Mutating a nanobody against a HIT domain-containing protein

The target was a HIT domain-containing protein from Verrucomicrobiae.

Target sequence, possibly a single domain of the protein: METFKLNERLEKGGIDFGCHGICRMLLKNNSHFLWFILVPEIDPSITEIHQLSEAQYDSINHSTRFVAGFLSDRFSPEKINVGNIGNVIRQMHIHVIGRISSDPAWPSVVWACSEKQPYSEVRIAEIKSLYSAYSGENNL

Starting nanobody, numbered sequentially rather than by an antibody scheme: QVQLVETGGGLVQPGGSLRLSCTASGFDISKFVATWYRQAPGKQRELVAVITAKDNVKNYTDSVRGRFTISRDNTKNMVYLQMNSLKPEDTAVYYCNVFYNDSWGQGTQVTVSS

Here is the predicted structure of the unmutated complex.
Amino acid sequence: METFKLNERLEKGGIDFGCHGICRMLLKNNSHFLWFILVPEIDPSITEIHQLSEAQYDSINHSTRFVAGFLSDRFSPEKINVGNIGNVIRQMHIHVIGRISSDPAWPSVVWACSEKQPYSEVRIAEIKSLYSAYSGENNL
Amino acid sequence: QVQLVETGGGLVQPGGSLRLSCTASGFDISKFVATWYRQAPGKQRELVAVITAKDNVKNYTDSVRGRFTISRDNTKNMVYLQMNSLKPEDTAVYYCNVFYNDSWGQGTQVTVSS
Repeated sequence: METFKLNERLEKGGIDFGCHGICRMLLKNNSHFLWFILVPEIDPSITEIHQLSEAQYDSINHSTRFVAGFLSDRFSPEKINVGNIGNVIRQMHIHVIGRISSDPAWPSVVWACSEKQPYSEVRIAEIKSLYSAYSGENNL
Repeated sequence: QVQLVETGGGLVQPGGSLRLSCTASGFDISKFVATWYRQAPGKQRELVAVITAKDNVKNYTDSVRGRFTISRDNTKNMVYLQMNSLKPEDTAVYYCNVFYNDSWGQGTQVTVSS
């Protein structure tokens, strides 16, 4: 526990949604996209999916599926995108994004998009309200 | 052209009721999360109630829970806010919006006063 530390760039660029399973959940603070990031709270030397134990791998995939379900059921995106990149920030983190054809990166990937706009507090409250209701009904 | 028009506000006594309507044009409101907000004079706009697109899951800010009900009628492209047991602190301009829309309507004034 004391060896895990959330990367400062992920923390600064994200809005904390608490934990699901072993993952810290962040909403990427870019209102152009409905973009969640899952950060496994694990040994910081584990940066690649093949280094995970079977239990860690299963927990992380369960949380990824859960977030994808949340986005699909509550926001009706056209597609869900999932990615694990790490070329700049090496701490393991999984992107789960609800996509619509009008977003500024469509049909390309979001993690290279330069369009940025912070979420308003009202929009954050809206997403948090929906997540609280969803997670209360659909426990881990 | 995406447009949302709020109606149904008015002057009402404490303990009274009002039903607000949100009429959508230029898009199908049934495909979006819809939200009612309010803004009292000199205050920031705050969330009141939200209803999801697929399964009509509803949530409310604490101060209105049990008194207000959000609903939708997709055949009329409308969202409603039923407001019961109104209190003076509910006085505000009420707005509706959908998650992906950044434009605001004019809102509808609700005034709760004896």

All structures and binding effects described here were computed, and none was measured.

1. The mutation D to A at position 55, in the binder's CDR2, was computed to be favorable. The aspartate had formed a salt bridge with target R74, whereas the alanine made no lasting contact with the target, so the contacts alone did not explain the gain. One possibility is that the salt bridge returned less than it cost to draw the charged groups out of water. The mutant became the incumbent, the design on which further mutations were made.

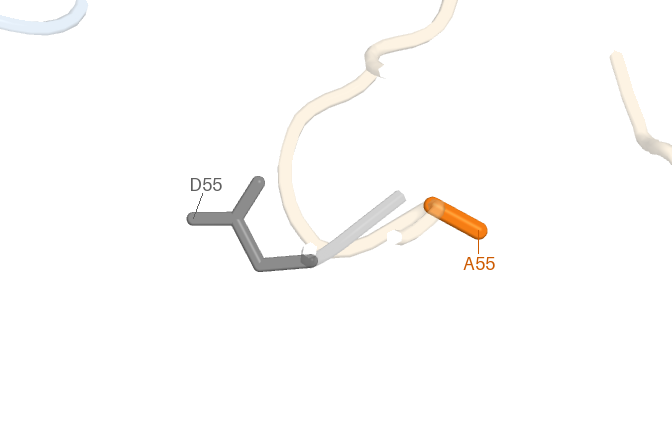
D to A at position 55, with the old binder overlaid on the new pose; close-ups show the old side chain in gray, the new one in orange and target residues, where drawn, in blue. These views use one predicted model apiece and draw its polar contacts as dashes; only those that persist from model to model count as bonds in the text.

2. Changing D to N at position 102, in CDR3, was computed to be neutral. Both side chains only grazed target Q117. Asparagine has nearly the shape of aspartate without its charge, which suggested that the charge mattered little here. The incumbent kept D102.

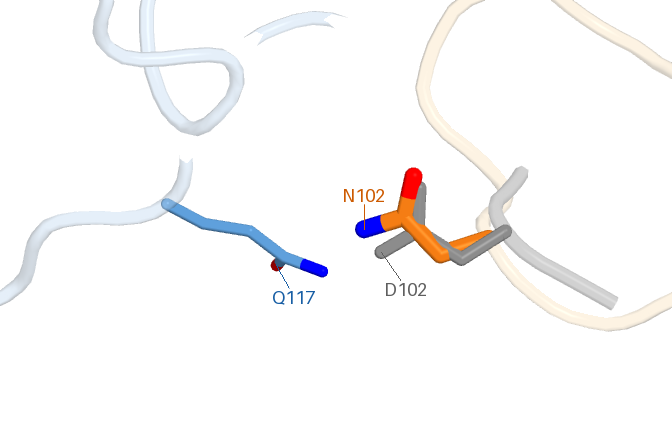
D to N at position 102, with target Q117.

3. T to R at position 35, in CDR1, was computed to be strongly unfavorable. The threonine had made a hydrogen bond to target E126, and the mutant could not be placed reliably on the target. Arginine might seem a natural partner for a glutamate, but it was probably too long for a space that suited threonine, and it may also have been repelled by the nearby target R123. T35 was retained.

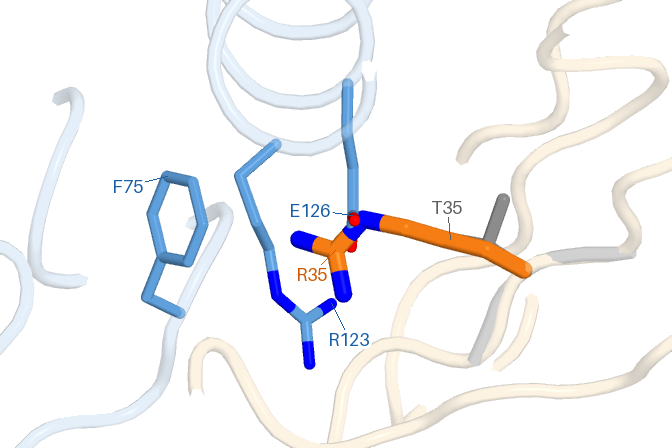
T to R at position 35, overlaid on the incumbent's pose, with target F75, R123 and E126.

4. The mutant carrying T to V at position 52, in CDR2, was computed to be unfavorable. Valine rested against target R74 just as threonine had, so no lost contact accounted for the result. The two residues have much the same shape, but valine has a methyl group in place of the hydroxyl, and that polar group may have been useful beside a charged neighbor. The mutation was dropped.

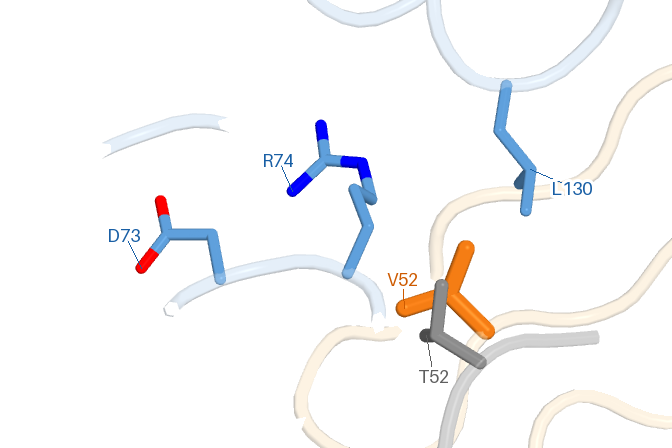
T to V at position 52, with target D73, R74 and L130.

5. Also in CDR2, V to M at position 50 was computed to be highly unfavorable. The valine had made a hydrophobic contact with target L130, but the methionine mutant gave no dependable model of the complex. Since both side chains are nonpolar, the likely difficulty was shape: a long, flexible chain had replaced a compact one. The incumbent stood.

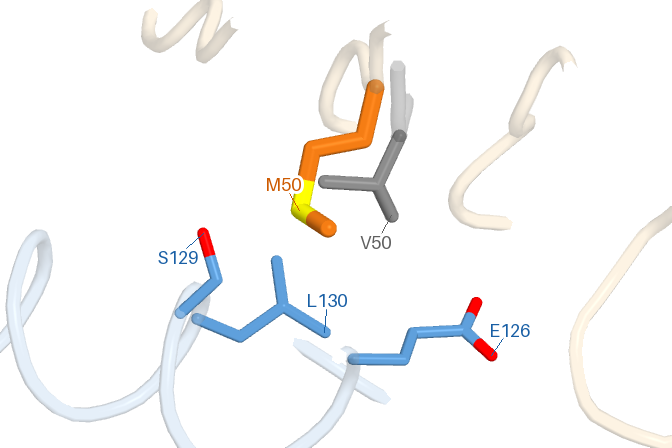
V to M at position 50, with target E126, S129 and L130.

6. D to G at position 102 was computed to be unfavorable. The aspartate's glancing contact with target Q117 disappeared, and glycine made no stable contact of its own. So faint an interaction seemed an incomplete explanation. Because asparagine had been tolerated, a plausible reading is that removing the side chain left CDR3 too flexible. D102 stayed.

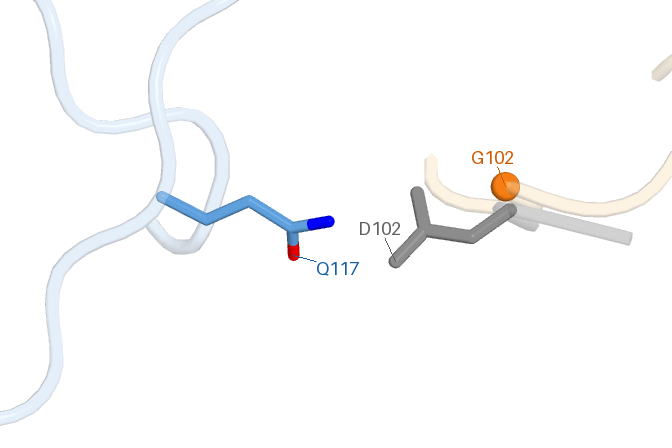
D to G at position 102, with target Q117.

7. In CDR3, the change from Y to V at position 100 was computed to be strongly unfavorable. The binder's tyrosine had lain against target I100, and with valine there the binding geometry became uncertain. Valine is hydrophobic, but it probably lacked the reach and broad face that let the aromatic ring cover this patch. The incumbent was unchanged.

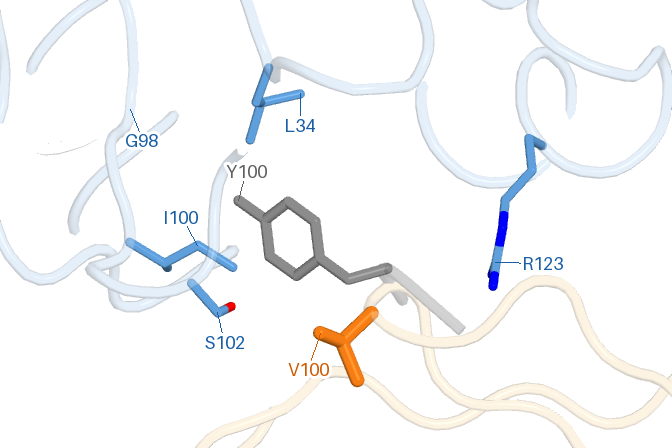
Y to V at position 100, overlaid on the incumbent's pose, with target L34, G98, I100 and R123.

8. T to R at position 52 was computed to be very unfavorable. Threonine had sat against target R74, while the arginine mutant had no trustworthy bound arrangement from which to read contacts. A large, positively charged side chain beside a target arginine could have caused both crowding and repulsion. The binder kept T52.

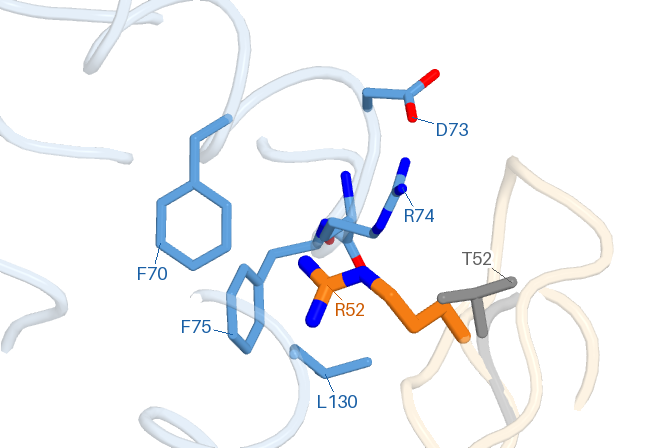
T to R at position 52, overlaid on the incumbent's pose, with target D73, R74, F75 and L130.

9. The CDR2 mutation V to F at position 57 was computed to be favorable. Valine had touched only target R74, and phenylalanine kept that contact while extending to target L130 and A133. The ring thus spanned two helical segments of the target and presumably buried more nonpolar surface. That appeared to outweigh a loss elsewhere, as binder V33 no longer reached target L130. This mutant, carrying A55 and F57, became the incumbent.

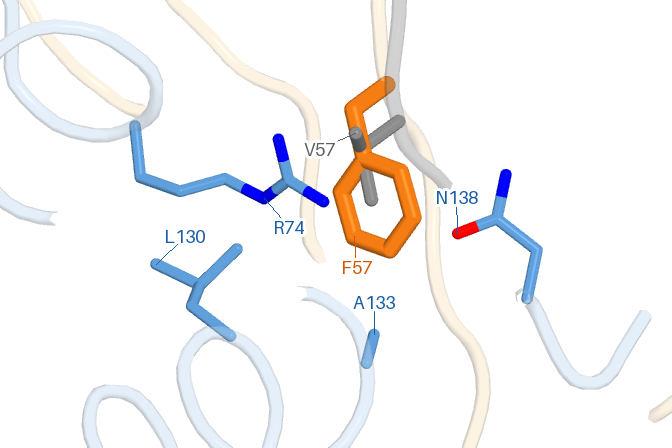
V to F at position 57, with target R74, L130, A133 and N138.

10. Y to F at position 100 was computed to be unfavorable. Phenylalanine preserved the tyrosine's contact with target I100 and added one with target L34, so the contacts offered no clear cause. Taken with the valine mutant, the result suggested that both the ring and its hydroxyl were useful, the latter perhaps by keeping an exposed edge polar. Y100 was kept.

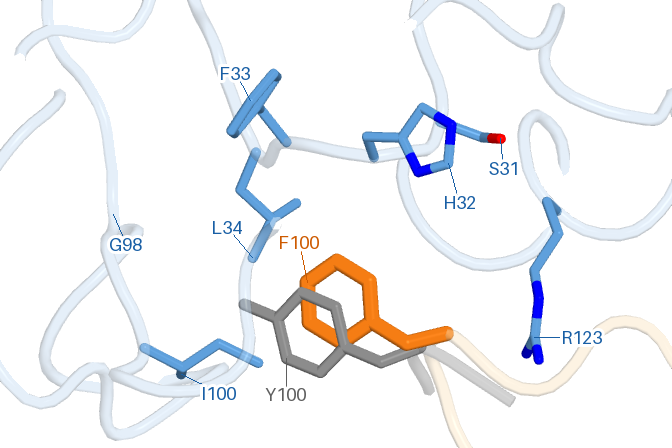
Y to F at position 100, with target residues including L34, G98, I100 and R123.

11. In CDR1, V to L at position 33 was computed to be favorable. The incumbent's valine touched target F75 alone, whereas leucine reached both F75 and L130, restoring the contact lost when F57 was introduced. Its extra length probably filled the hydrophobic space between them more fully. The gain came even though binder N59 lost its hydrogen bonds to the side chain and backbone of target S129. L33 joined A55 and F57 in the new incumbent.

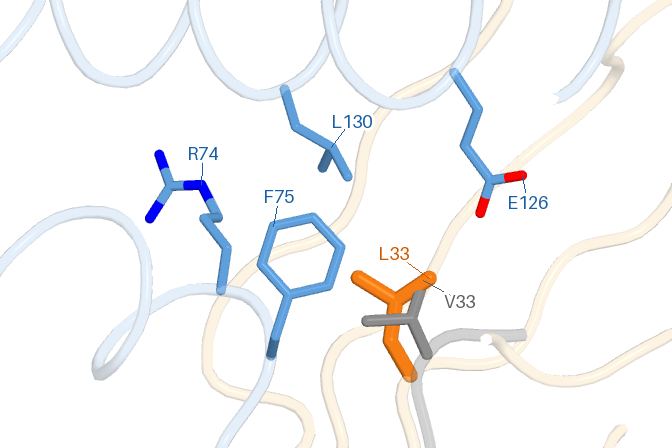
V to L at position 33, with target R74, F75, E126 and L130.

12. The mutant with A to L at position 53, in CDR2, was computed to be strongly unfavorable. Alanine had scarcely reached target S76, leucine settled against it, and binder N59 regained a hydrogen bond to target S129. These added contacts did not explain the setback. A bulky nonpolar group may have been a poor match for a small polar serine, or it may have strained CDR2. The incumbent retained A53.

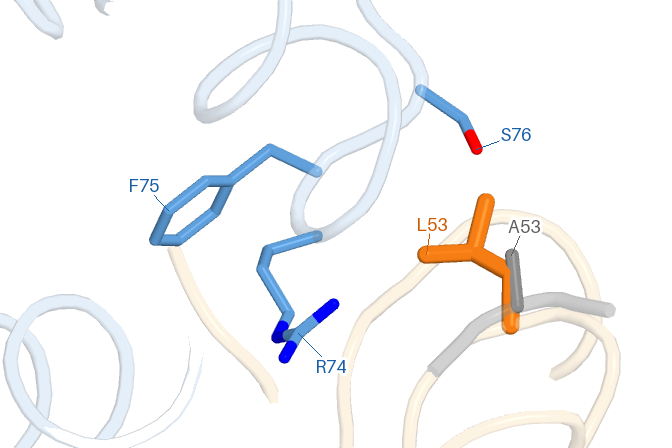
A to L at position 53, with target R74, F75 and S76.

13. Mutating T to N at position 52 was computed to be unfavorable. The threonine's packing against target R74 gave way to a hydrogen bond from asparagine to the backbone of target D73. Valine had kept threonine's shape without its polarity, asparagine offered polarity in a different shape, and arginine was much larger and charged. Together they suggested that this site suited a side chain that was at once small, branched and polar. T52 remained.

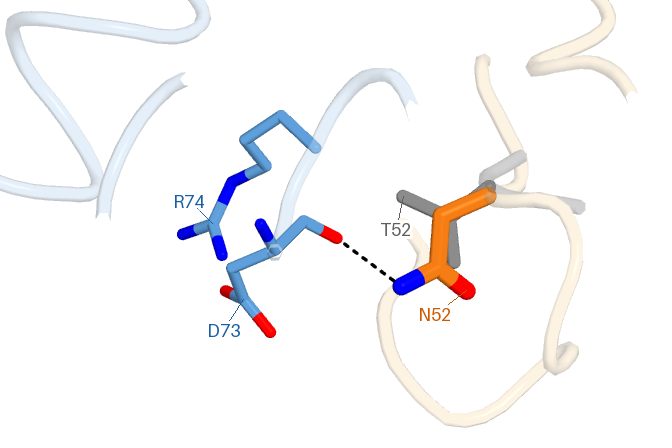
T to N at position 52, with target D73 and R74.

14. L to I at position 33 was computed to be highly unfavorable. Leucine had bridged target F75 and L130, while isoleucine touched target R74 and F75 and gave up L130. A recovered hydrogen bond from binder N59 to target S129 did not compensate. Isoleucine, like valine, branches next to the backbone, whereas leucine branches one carbon farther out, which probably put its bulk where this surface could accept it. The incumbent kept L33.

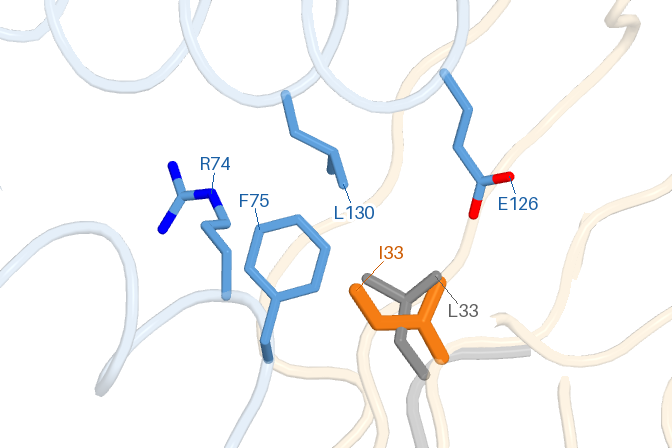
L to I at position 33, with target R74, F75, E126 and L130.

15. V to Q at position 98, in CDR3, was computed to be unfavorable. Both residues hydrogen-bonded to target R123 through their own backbone. In the mutant, binder F99 also gained a backbone hydrogen bond to target R123 and a contact with target E126, so the interface did not reveal the cause. Valine favors an extended backbone and may have helped to hold the base of the loop in shape. The mutation was not carried forward.

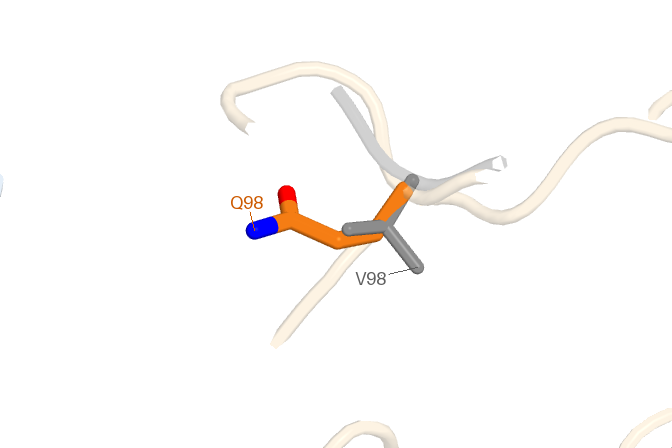
V to Q at position 98, with no target residue near enough to be drawn.

16. Made again on the current incumbent, D to N at position 102 was computed to be essentially neutral. In this background the aspartate formed a hydrogen bond with target Q117, while asparagine only brushed target S31 and Q117. Losing the bond made little difference, as might be expected of a polar contact for which water can readily substitute. The incumbent was left as it was.

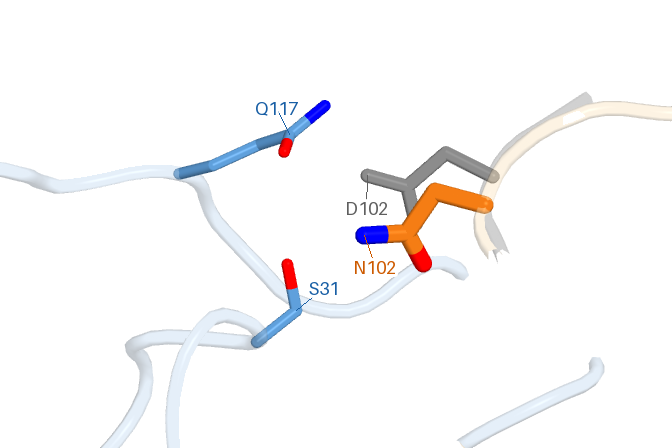
D to N at position 102, with target S31 and Q117.

The best design was mutant 11, which combined V to L at position 33, D to A at position 55 and V to F at position 57. It was computed to be far more favorable than the starting nanobody, and its interface was predicted with confidence.

Final sequence: QVQLVETGGGLVQPGGSLRLSCTASGFDISKFLATWYRQAPGKQRELVAVITAKANFKNYTDSVRGRFTISRDNTKNMVYLQMNSLKPEDTAVYYCNVFYNDSWGQGTQVTVSS

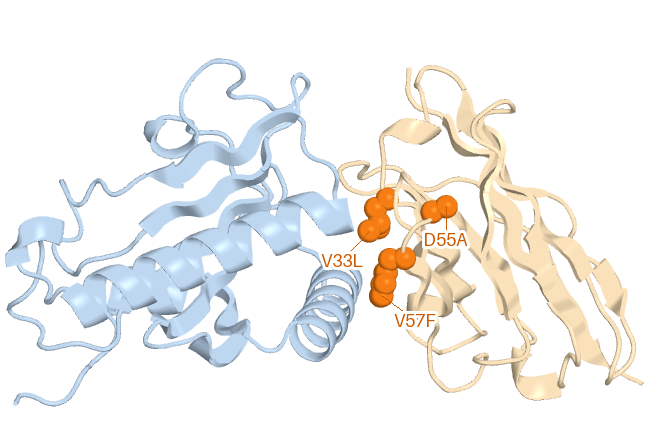
The whole final complex, with the target in pale blue, the binder in pale orange and the side chains that differ from the start as orange spheres.

Overall, the predictions favored well-fitted hydrophobic side chains over the helical surface formed by target R74, F75, L130 and A133. On the binder, that meant leucine at position 33, phenylalanine at 57 and a compact valine at 50, supported by threonine at 52 and alanine at 53 and 55. In CDR3, tyrosine was preferred at position 100, against target I100, and valine at 98, while position 102 accepted aspartate or asparagine. Binder F99 lay against target L34, F75, R123 and I127. The polar part of the modelled interface centered on target E126, which hydrogen-bonded to binder T35 and Y37 and touched binder L47, and on target R123, which bonded to binder Y37 and the backbone of binder V98 and N101. Binder Y37, L47, F99 and N101 were never mutated, so their importance was inferred from contacts alone.

The predictions disfavored arginine at binder positions 35 and 52, methionine at 50, leucine at 53 and glycine at 102, as well as glutamine at 98, asparagine at 52 and loss of the ring at 100. Even conservative exchanges carried a computed cost: isoleucine at 33, valine at 52 and phenylalanine at 100. Additional contacts did not reliably improve predicted binding, and the salt bridge to target R74 and the hydrogen bonds to target S129 were both given up on the way to the best design.